The target, a bacterial PEP-CTERM protein-sorting domain-containing protein: MKKELLHLRSWLCRSTALVAILSCSVGMSGSAFANLITNGSFEEPTIPPVPPGGFISVCSGSSFDGWDVVGAGCVSPISGLFTSGGLTFPAQDGDFWVDMTGNVSNSATGIEQTVTTSIGTLYDLSFWVGNQVNPGGPYGTTSTIEVFVGGVSQGTFTNSGGAGTFTQNWQQFTLGFTALNTSTPIELLNKDFFDNSNGLDNIVLLPHGSPPPSVPEPGTLSLFGLGLGALGVARRRKAD

The starting design, a 68-residue minibinder: MKKDKALVVINPETGEPDIYLINEKEFEEYMKDEDKILDVDGKKIKIDKNSIQFFVREENLEEFLKLL

Backbone model:
Amino acid sequence: MKKELLHLRSWLCRSTALVAILSCSVGMSGSAFANLITNGSFEEPTIPPVPPGGFISVCSGSSFDGWDVVGAGCVSPISGLFTSGGLTFPAQDGDFWVDMTGNVSNSATGIEQTVTTSIGTLYDLSFWVGNQVNPGGPYGTTSTIEVFVGGVSQGTFTNSGGAGTFTQNWQQFTLGFTALNTSTPIELLNKDFFDNSNGLDNIVLLPHGSPPPSVPEPGTLSLFGLGLGALGVARRRKAD
Amino acid sequence: MKKDKALVVINPETGEPDIYLINEKEFEEYMKDEDKILDVDGKKIKIDKNSIQFFVREENLEEFLKLL
Repeated sequence: MKKELLHLRSWLCRSTALVAILSCSVGMSGSAFANLITNGSFEEPTIPPVPPGGFISVCSGSSFDGWDVVGAGCVSPISGLFTSGGLTFPAQDGDFWVDMTGNVSNSATGIEQTVTTSIGTLYDLSFWVGNQVNPGGPYGTTSTIEVFVGGVSQGTFTNSGGAGTFTQNWQQFTLGFTALNTSTPIELLNKDFFDNSNGLDNIVLLPHGSPPPSVPEPGTLSLFGLGLGALGVARRRKAD
Repeated sequence: MKKDKALVVINPETGEPDIYLINEKEFEEYMKDEDKILDVDGKKIKIDKNSIQFFVREENLEEFLKLL
């Protein structure tokens, strides 16, 4: 009698734990961690790292952590602590963002990476565009990015919410596409004519119908410090 | 004007950092210049546009150089 009850309790506890593990694993493997963009939040360290409160200039023909720089100029992985002329430029997410206006006043510089896709699958691409234009400045008022998927323009995306302010404003955009190939280039190109800030941050590519960004399952609690506390990944997930 | 910034350029032949202390105006003029000529107090310095370049706050320069 008592021995059978103890076995029943052990069996039920083990089955409950197995169901919880399987449910957690399915939830985690299904969508929450499947961003197809490498270094989409620009939080992966460059080598050498982005200077505190500063930036690195990366020019066409070079690359940084999953991104190729293409076109005629440079882009800058940049600290959210960077300031210039009394202006502030916080990142949308985490510690770093990319300034797409770089070192030349033209619209010919971009960043590109190629992702593995499934032919016929619908994908959602989201990204944030940063805009900062100081009050009364001689420059334009907009930050504009053109997006290419498989070499085909998906249009331009414009934020003017930071115009006439002293800090950077961020606006999210989302677009969908159906993959035509197993290898799909994603390019984001600067389309500003003047040398005002044109920011990128938090680029995410997921299959359409993916669950929203992970609700904290047990794996997002700070006690799950697996690779999180020292790597900055935990802080980025926490900041999300 | 206060030199509160540094442009750090890696010399491709030696791998050593060339360090230029600059102010806000010198920084803005350099960033606009397509030929990448740095003008520091009237001295013109040509920077290779393909070189590895960092912008660093002067207050962080010493600590940043330890990472190179």

The site centered on a target strand carrying Phe55, Ile56 and Ser57, which paired with the binder's fifth strand. On one side, a proline-rich target loop (Pro48 to Gly54) met the binder's second helix. On the other, target loops bearing Phe82, Ser84 and Asn103 met the first helix and the loop after it. All structures and outcomes here were computed from a model of the interface, and none was measured. Each variant was compared with the reference, the best design up to that point.

F64Y changed a second-helix residue that lay against target Pro51. The substitution was predicted to be beneficial and entered the reference. The binder shifted, and its Phe54 lost Pro51, but Tyr64 touched both Pro48 and Pro51 and hydrogen-bonded to the Pro49 backbone. Tyrosine probably suited this loop because its ring can stack on prolines while its hydroxyl reaches an exposed carbonyl.

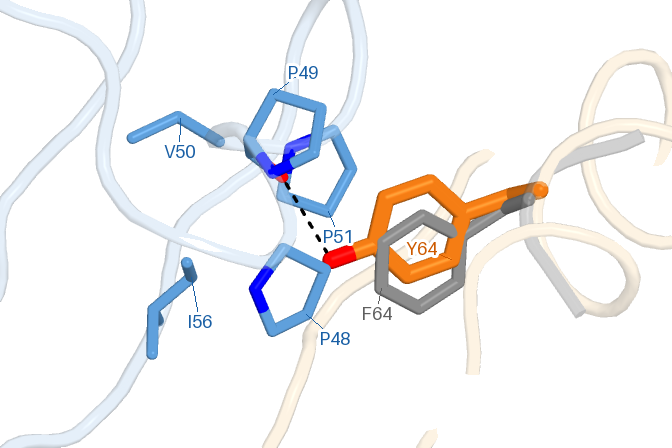
F64Y beside target Pro48, Pro49, Pro51 and Ile56, with the old side chain gray, the new one orange and target residues blue. Dashes in these pictures mark polar contacts in a single prediction; the discussion ignores those that don't recur across predictions.

Q53A shortened a fifth-strand residue whose backbone paired with target Ser57. The variant was a much poorer predicted binder. Alanine kept that hydrogen bond, so the contacts did not explain the loss.

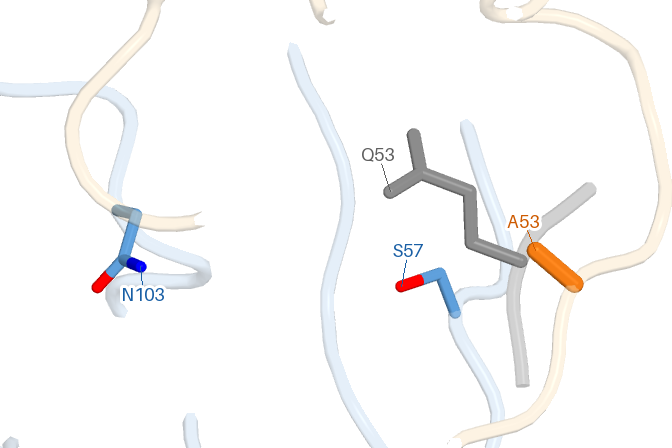
Q53A with target Ser57 and Asn103.

V56I added a methyl group to a strand residue resting on target Pro51. This was predicted to be strongly deleterious. Isoleucine still reached Pro51, but the binder moved and its Glu24 lost a hydrogen bond to target Ser84, suggesting little spare room here.

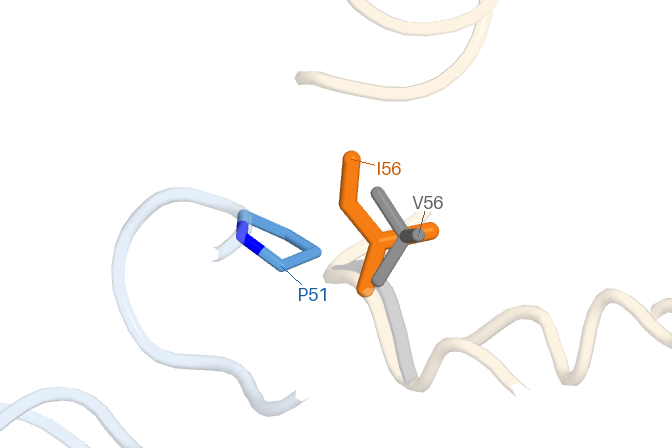
V56I with target Pro51.

F55D and L68I came together. Binder Phe55 had touched target Gly54, Phe55 and Phe82 and paired with the Phe55 backbone, while Leu68 touched target Pro48. The pair was far inferior by the score, and the complex could not be modelled reliably. A carboxylate among aromatic rings was the likelier culprit, though the substitutions were not separated.

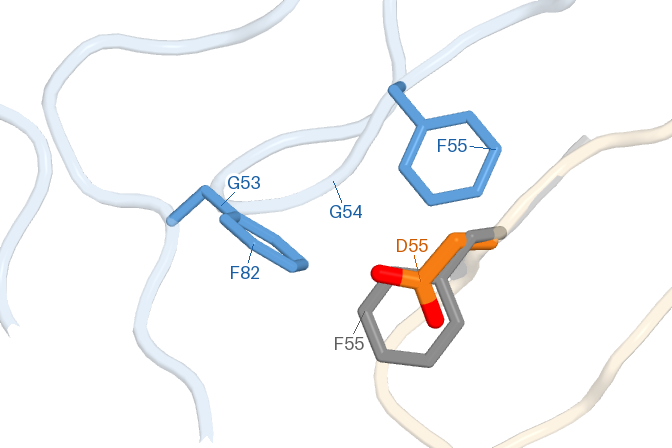
F55D with target Gly53, Gly54, Phe55 and Phe82.

K66F and L67W placed aromatics in the second helix, where Lys66 had no persistent target contact and Leu67 met target Pro49. Predicted binding fell sharply. Neither ring found a stable partner, the binder moved, and its Glu24 lost the bond to target Ser84. Tryptophan may have been too bulky, but either change could have been responsible.

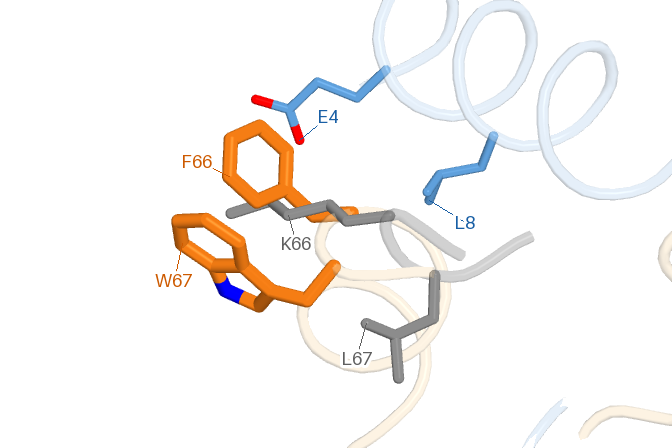
K66F and L67W with target Glu4 and Leu8.

I52L altered a loop residue just before the fifth strand that grazed target Ser57. The variant was a better predicted binder and became the reference. Leucine brushed target Ile56 as well, hardly enough to explain the gain. Moving the branch away from the backbone may have eased the approach to the strand.

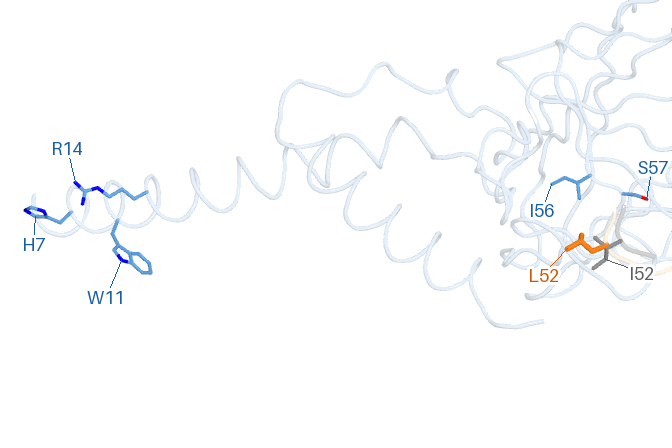
I52L with target His7, Trp11, Arg14, Ile56 and Ser57.

V56F put a ring in place of the valine against target Pro51. The score ranked it far inferior. Pro51 contact survived, but binder Glu24, Phe55 and Arg57 lost their packing against target Ser84, Gly54 and Gly53, respectively. As with isoleucine, extra bulk seemed to disturb contacts elsewhere.

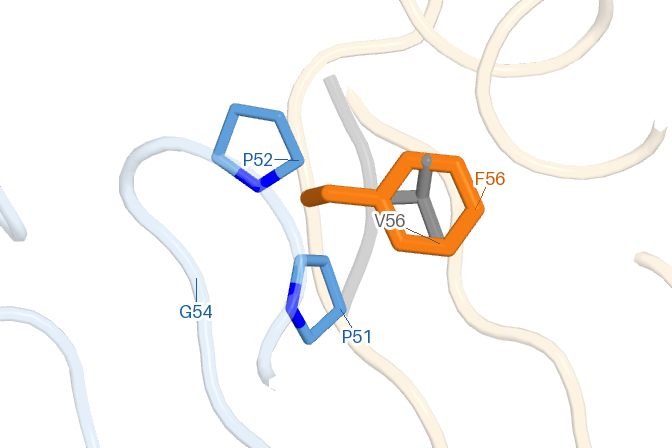
V56F with target Pro51, Pro52 and Gly54.

M31W was combined with D33S. Met31, in the first helix, lay against target Phe55, and Asp33, in the following loop, had no lasting contact. The pair was predicted to be beneficial, and both were carried forward. Trp31 retained Phe55, extended to target Gly102 and Asn103, and hydrogen-bonded to the Gly102 backbone, while Ser33 stayed free of the target. An indole, offering a broad face and an NH donor, could account for the gain, although it was not tested alone.

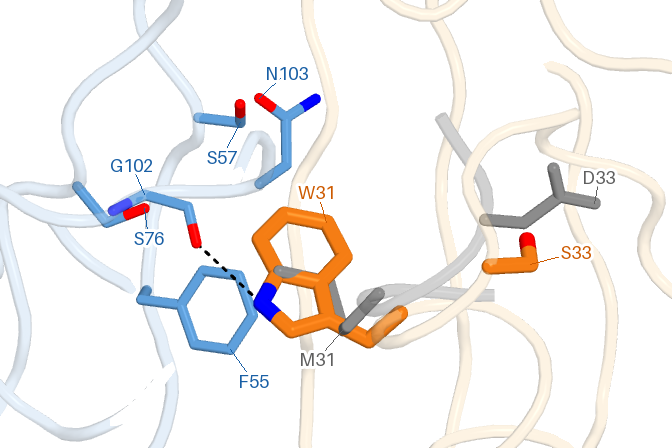
M31W and D33S with target Phe55, Gly102 and Asn103.

E28L and N60D changed one residue in each helix. Glu28 skimmed target Ser84 and Gly85, and Asn60 hydrogen-bonded to the target Pro52 backbone. Together they were predicted to be neutral, and the reference stood. Leu28 only grazed Ser84. Asp60, unable to donate to a carbonyl, simply rested against Pro52, while binder Arg57 switched its backbone partner from target Leu81 to Pro52, perhaps compensating.

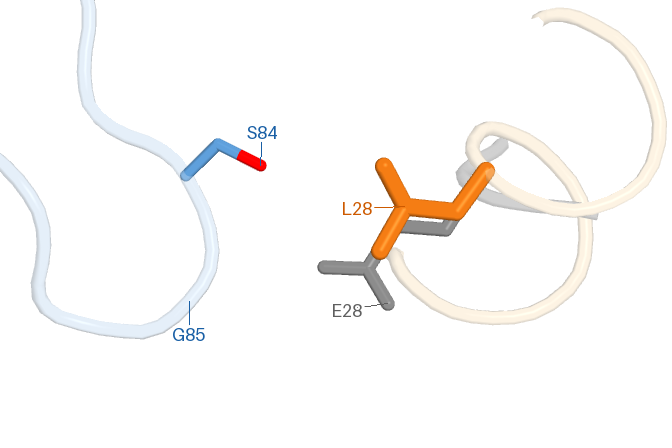
E28L with target Ser84 and Gly85.

L67V trimmed the helix residue touching target Pro49. This gave a poorer predicted binder. Valine kept the contact, but a backbone hydrogen bond between binder Lys49 and target Asn103 disappeared. Valine's shorter reach and lower helix propensity may both have counted against it.

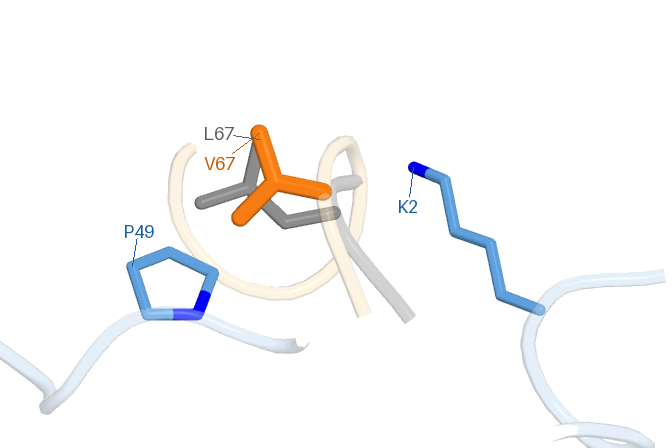
L67V with target Lys2 and Pro49.

E28L was then tried alone, replacing the glutamate at the edge of target Ser84 and Gly85. Predicted binding was essentially unchanged, and it was not kept. Leucine again just brushed Ser84, apparently finding little to bury.

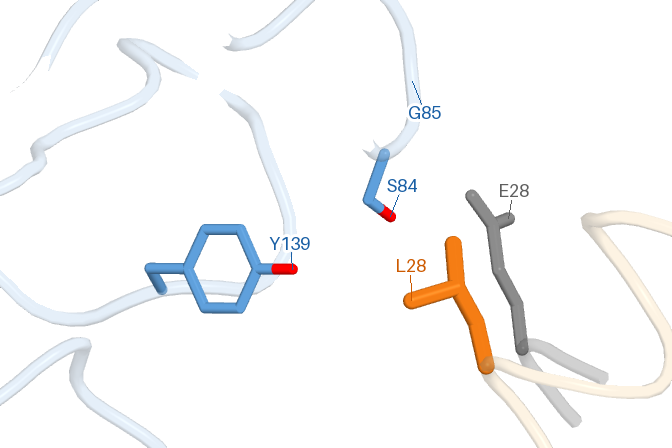
E28L with target Ser84, Gly85 and Tyr139.

R57K accompanied L67V. Arg57, on the fifth strand, lay over target Gly53 and hydrogen-bonded to the Leu81 backbone, while Leu67 touched Pro49. The combination was predicted to be strongly deleterious. Val67 kept Pro49 and Lys57 kept Gly53, but the Leu81 bond was gone. Since L67V alone had cost less, lysine probably added to the damage, lacking the reach and multiple donors of a guanidinium.

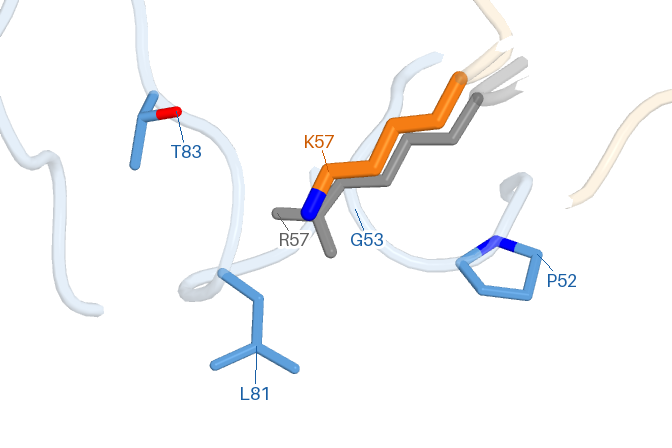
R57K with target Pro52, Gly53, Leu81 and Thr83.

F27T and K36M replaced a first-helix ring that touched target Phe55 and Phe82 and a loop lysine that lay along target Asn103, bonding to its backbone. The result was a far poorer predicted binder. Thr27 made no consistent contact, and Met36 met target Val104 instead. Binder Trp31 gained Phe82 but lost its Gly102 bond, and binder Lys49 lost its Asn103 bond. Both aromatic packing and polar anchoring had suffered, so the blame could not be divided.

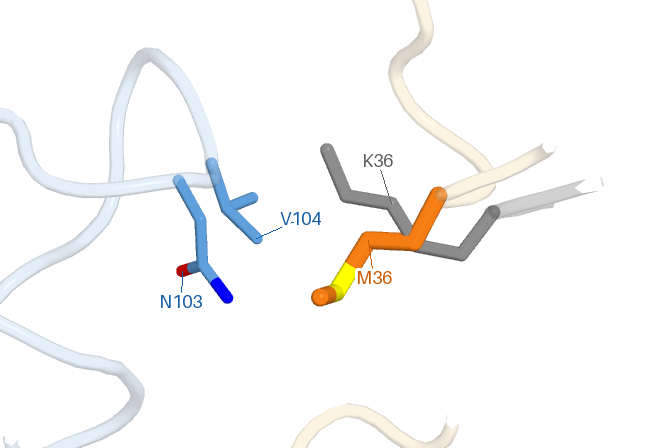
K36M with target Asn103 and Val104.

F55R, made alone, replaced the binder's central ring against target Gly54, Phe55 and Phe82. It was far inferior by the score. As with aspartate, no trustworthy binding mode emerged, suggesting that this hydrophobic patch accepted neither charge.

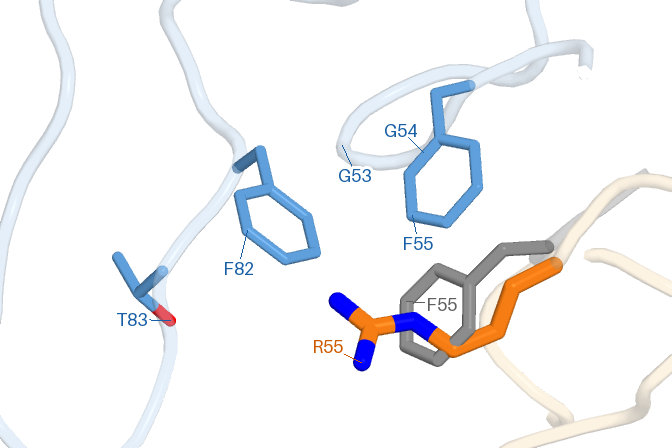
F55R overlaid on the reference pose, with target Gly53, Gly54, Phe55, Phe82 and Thr83.

W31M was paired with R57K. Trp31 had spanned target Phe55, Gly102 and Asn103, and Arg57 had contacted Gly53 and Leu81. A large loss of binding was predicted. Met31 touched Phe55 and Asn103 but not Gly102, and Lys57 again held only Gly53. Each substitution removed a hydrogen bond to the target backbone, and both may have contributed.

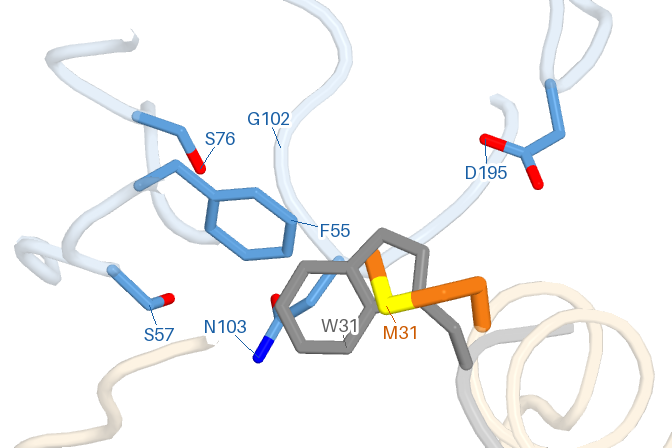
W31M with target Phe55, Gly102 and Asn103.

Q53N and L68A shortened the strand residue paired with target Ser57 and the terminal residue against target Pro48. This variant was predicted to be strongly deleterious too. Both contacts persisted, but binder Trp31 left target Gly102 and Asn103 for Phe82 and Phe89, and binder Lys32 gained a backbone hydrogen bond to target Tyr139. Taken with Q53A, this hinted that glutamine's length mattered, though L68A confounded the comparison.

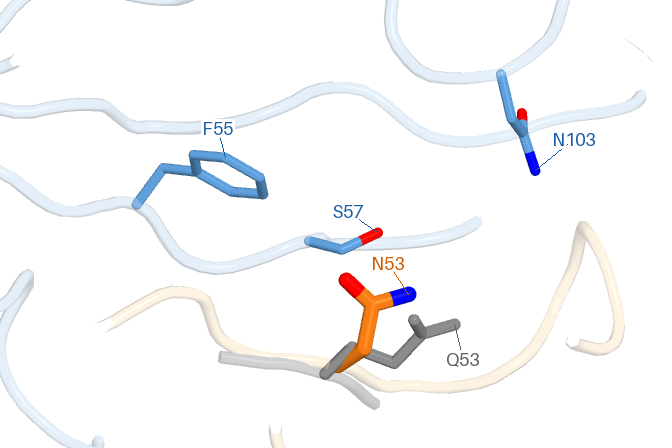
Q53N with target Phe55, Ser57 and Asn103.

K49P altered the binder loop residue with a backbone hydrogen bond to target Asn103. The substitution was predicted to be neutral and was not adopted. Proline lost the bond and lightly touched target Cys59, Cys74, Asn103 and Val104, so the bond appeared dispensable or was offset by these contacts.

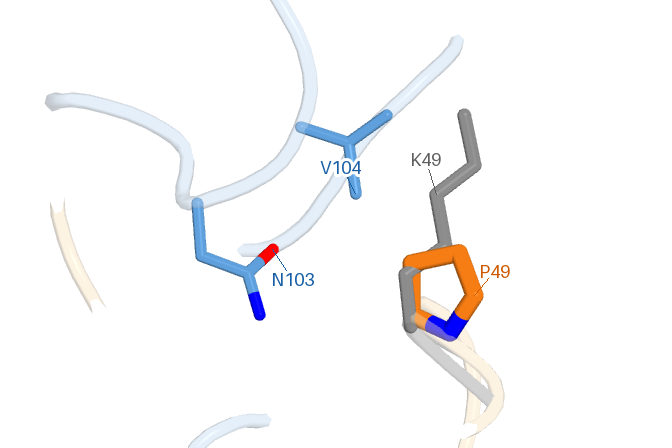
K49P with target Asn103 and Val104.

E28Q neutralized the glutamate bordering target Ser84 and Gly85. The score placed it level with the reference, which was retained. Gln28 formed a hydrogen bond to Ser84, but at this rim position it probably did little more than replace one to water.

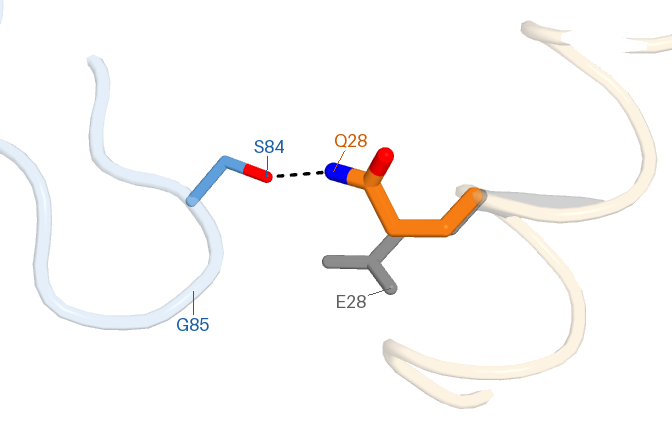
E28Q with target Ser84 and Gly85.

The best design carried M31W, D33S, I52L and F64Y. It was a far better predicted binder than the start, and its interface was modelled with confidence.

Its sequence: MKKDKALVVINPETGEPDIYLINEKEFEEYWKSEDKILDVDGKKIKIDKNSLQFFVREENLEEYLKLL

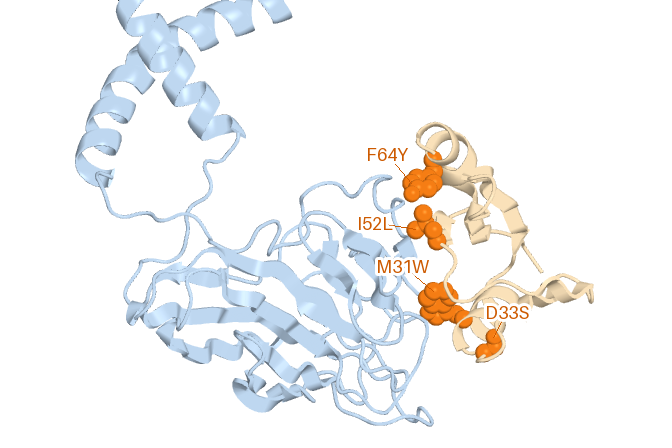
The final complex, with the target pale blue, the binder pale orange and side chains that differ from the start as orange spheres.

Overall, the predictions favored a binder strand paired with target Phe55 and Ser57, carrying glutamine at 53, an aromatic ring at 55 and a compact valine at 56. Against the target's proline-rich loop they preferred tyrosine at binder position 64 and leucine at 67, with leucine also preferred at 52, before the strand. On evidence from paired substitutions, they also favored Phe27 against the target's phenylalanines, and Trp31, Lys36 and Arg57 donating hydrogen bonds to its loop backbones. Binder positions 28 and 49, and probably 60, tolerated the changes tried. The things to avoid were charge at 55, added bulk at 56, shorter side chains at 53 or 67, and probably lysine at 57.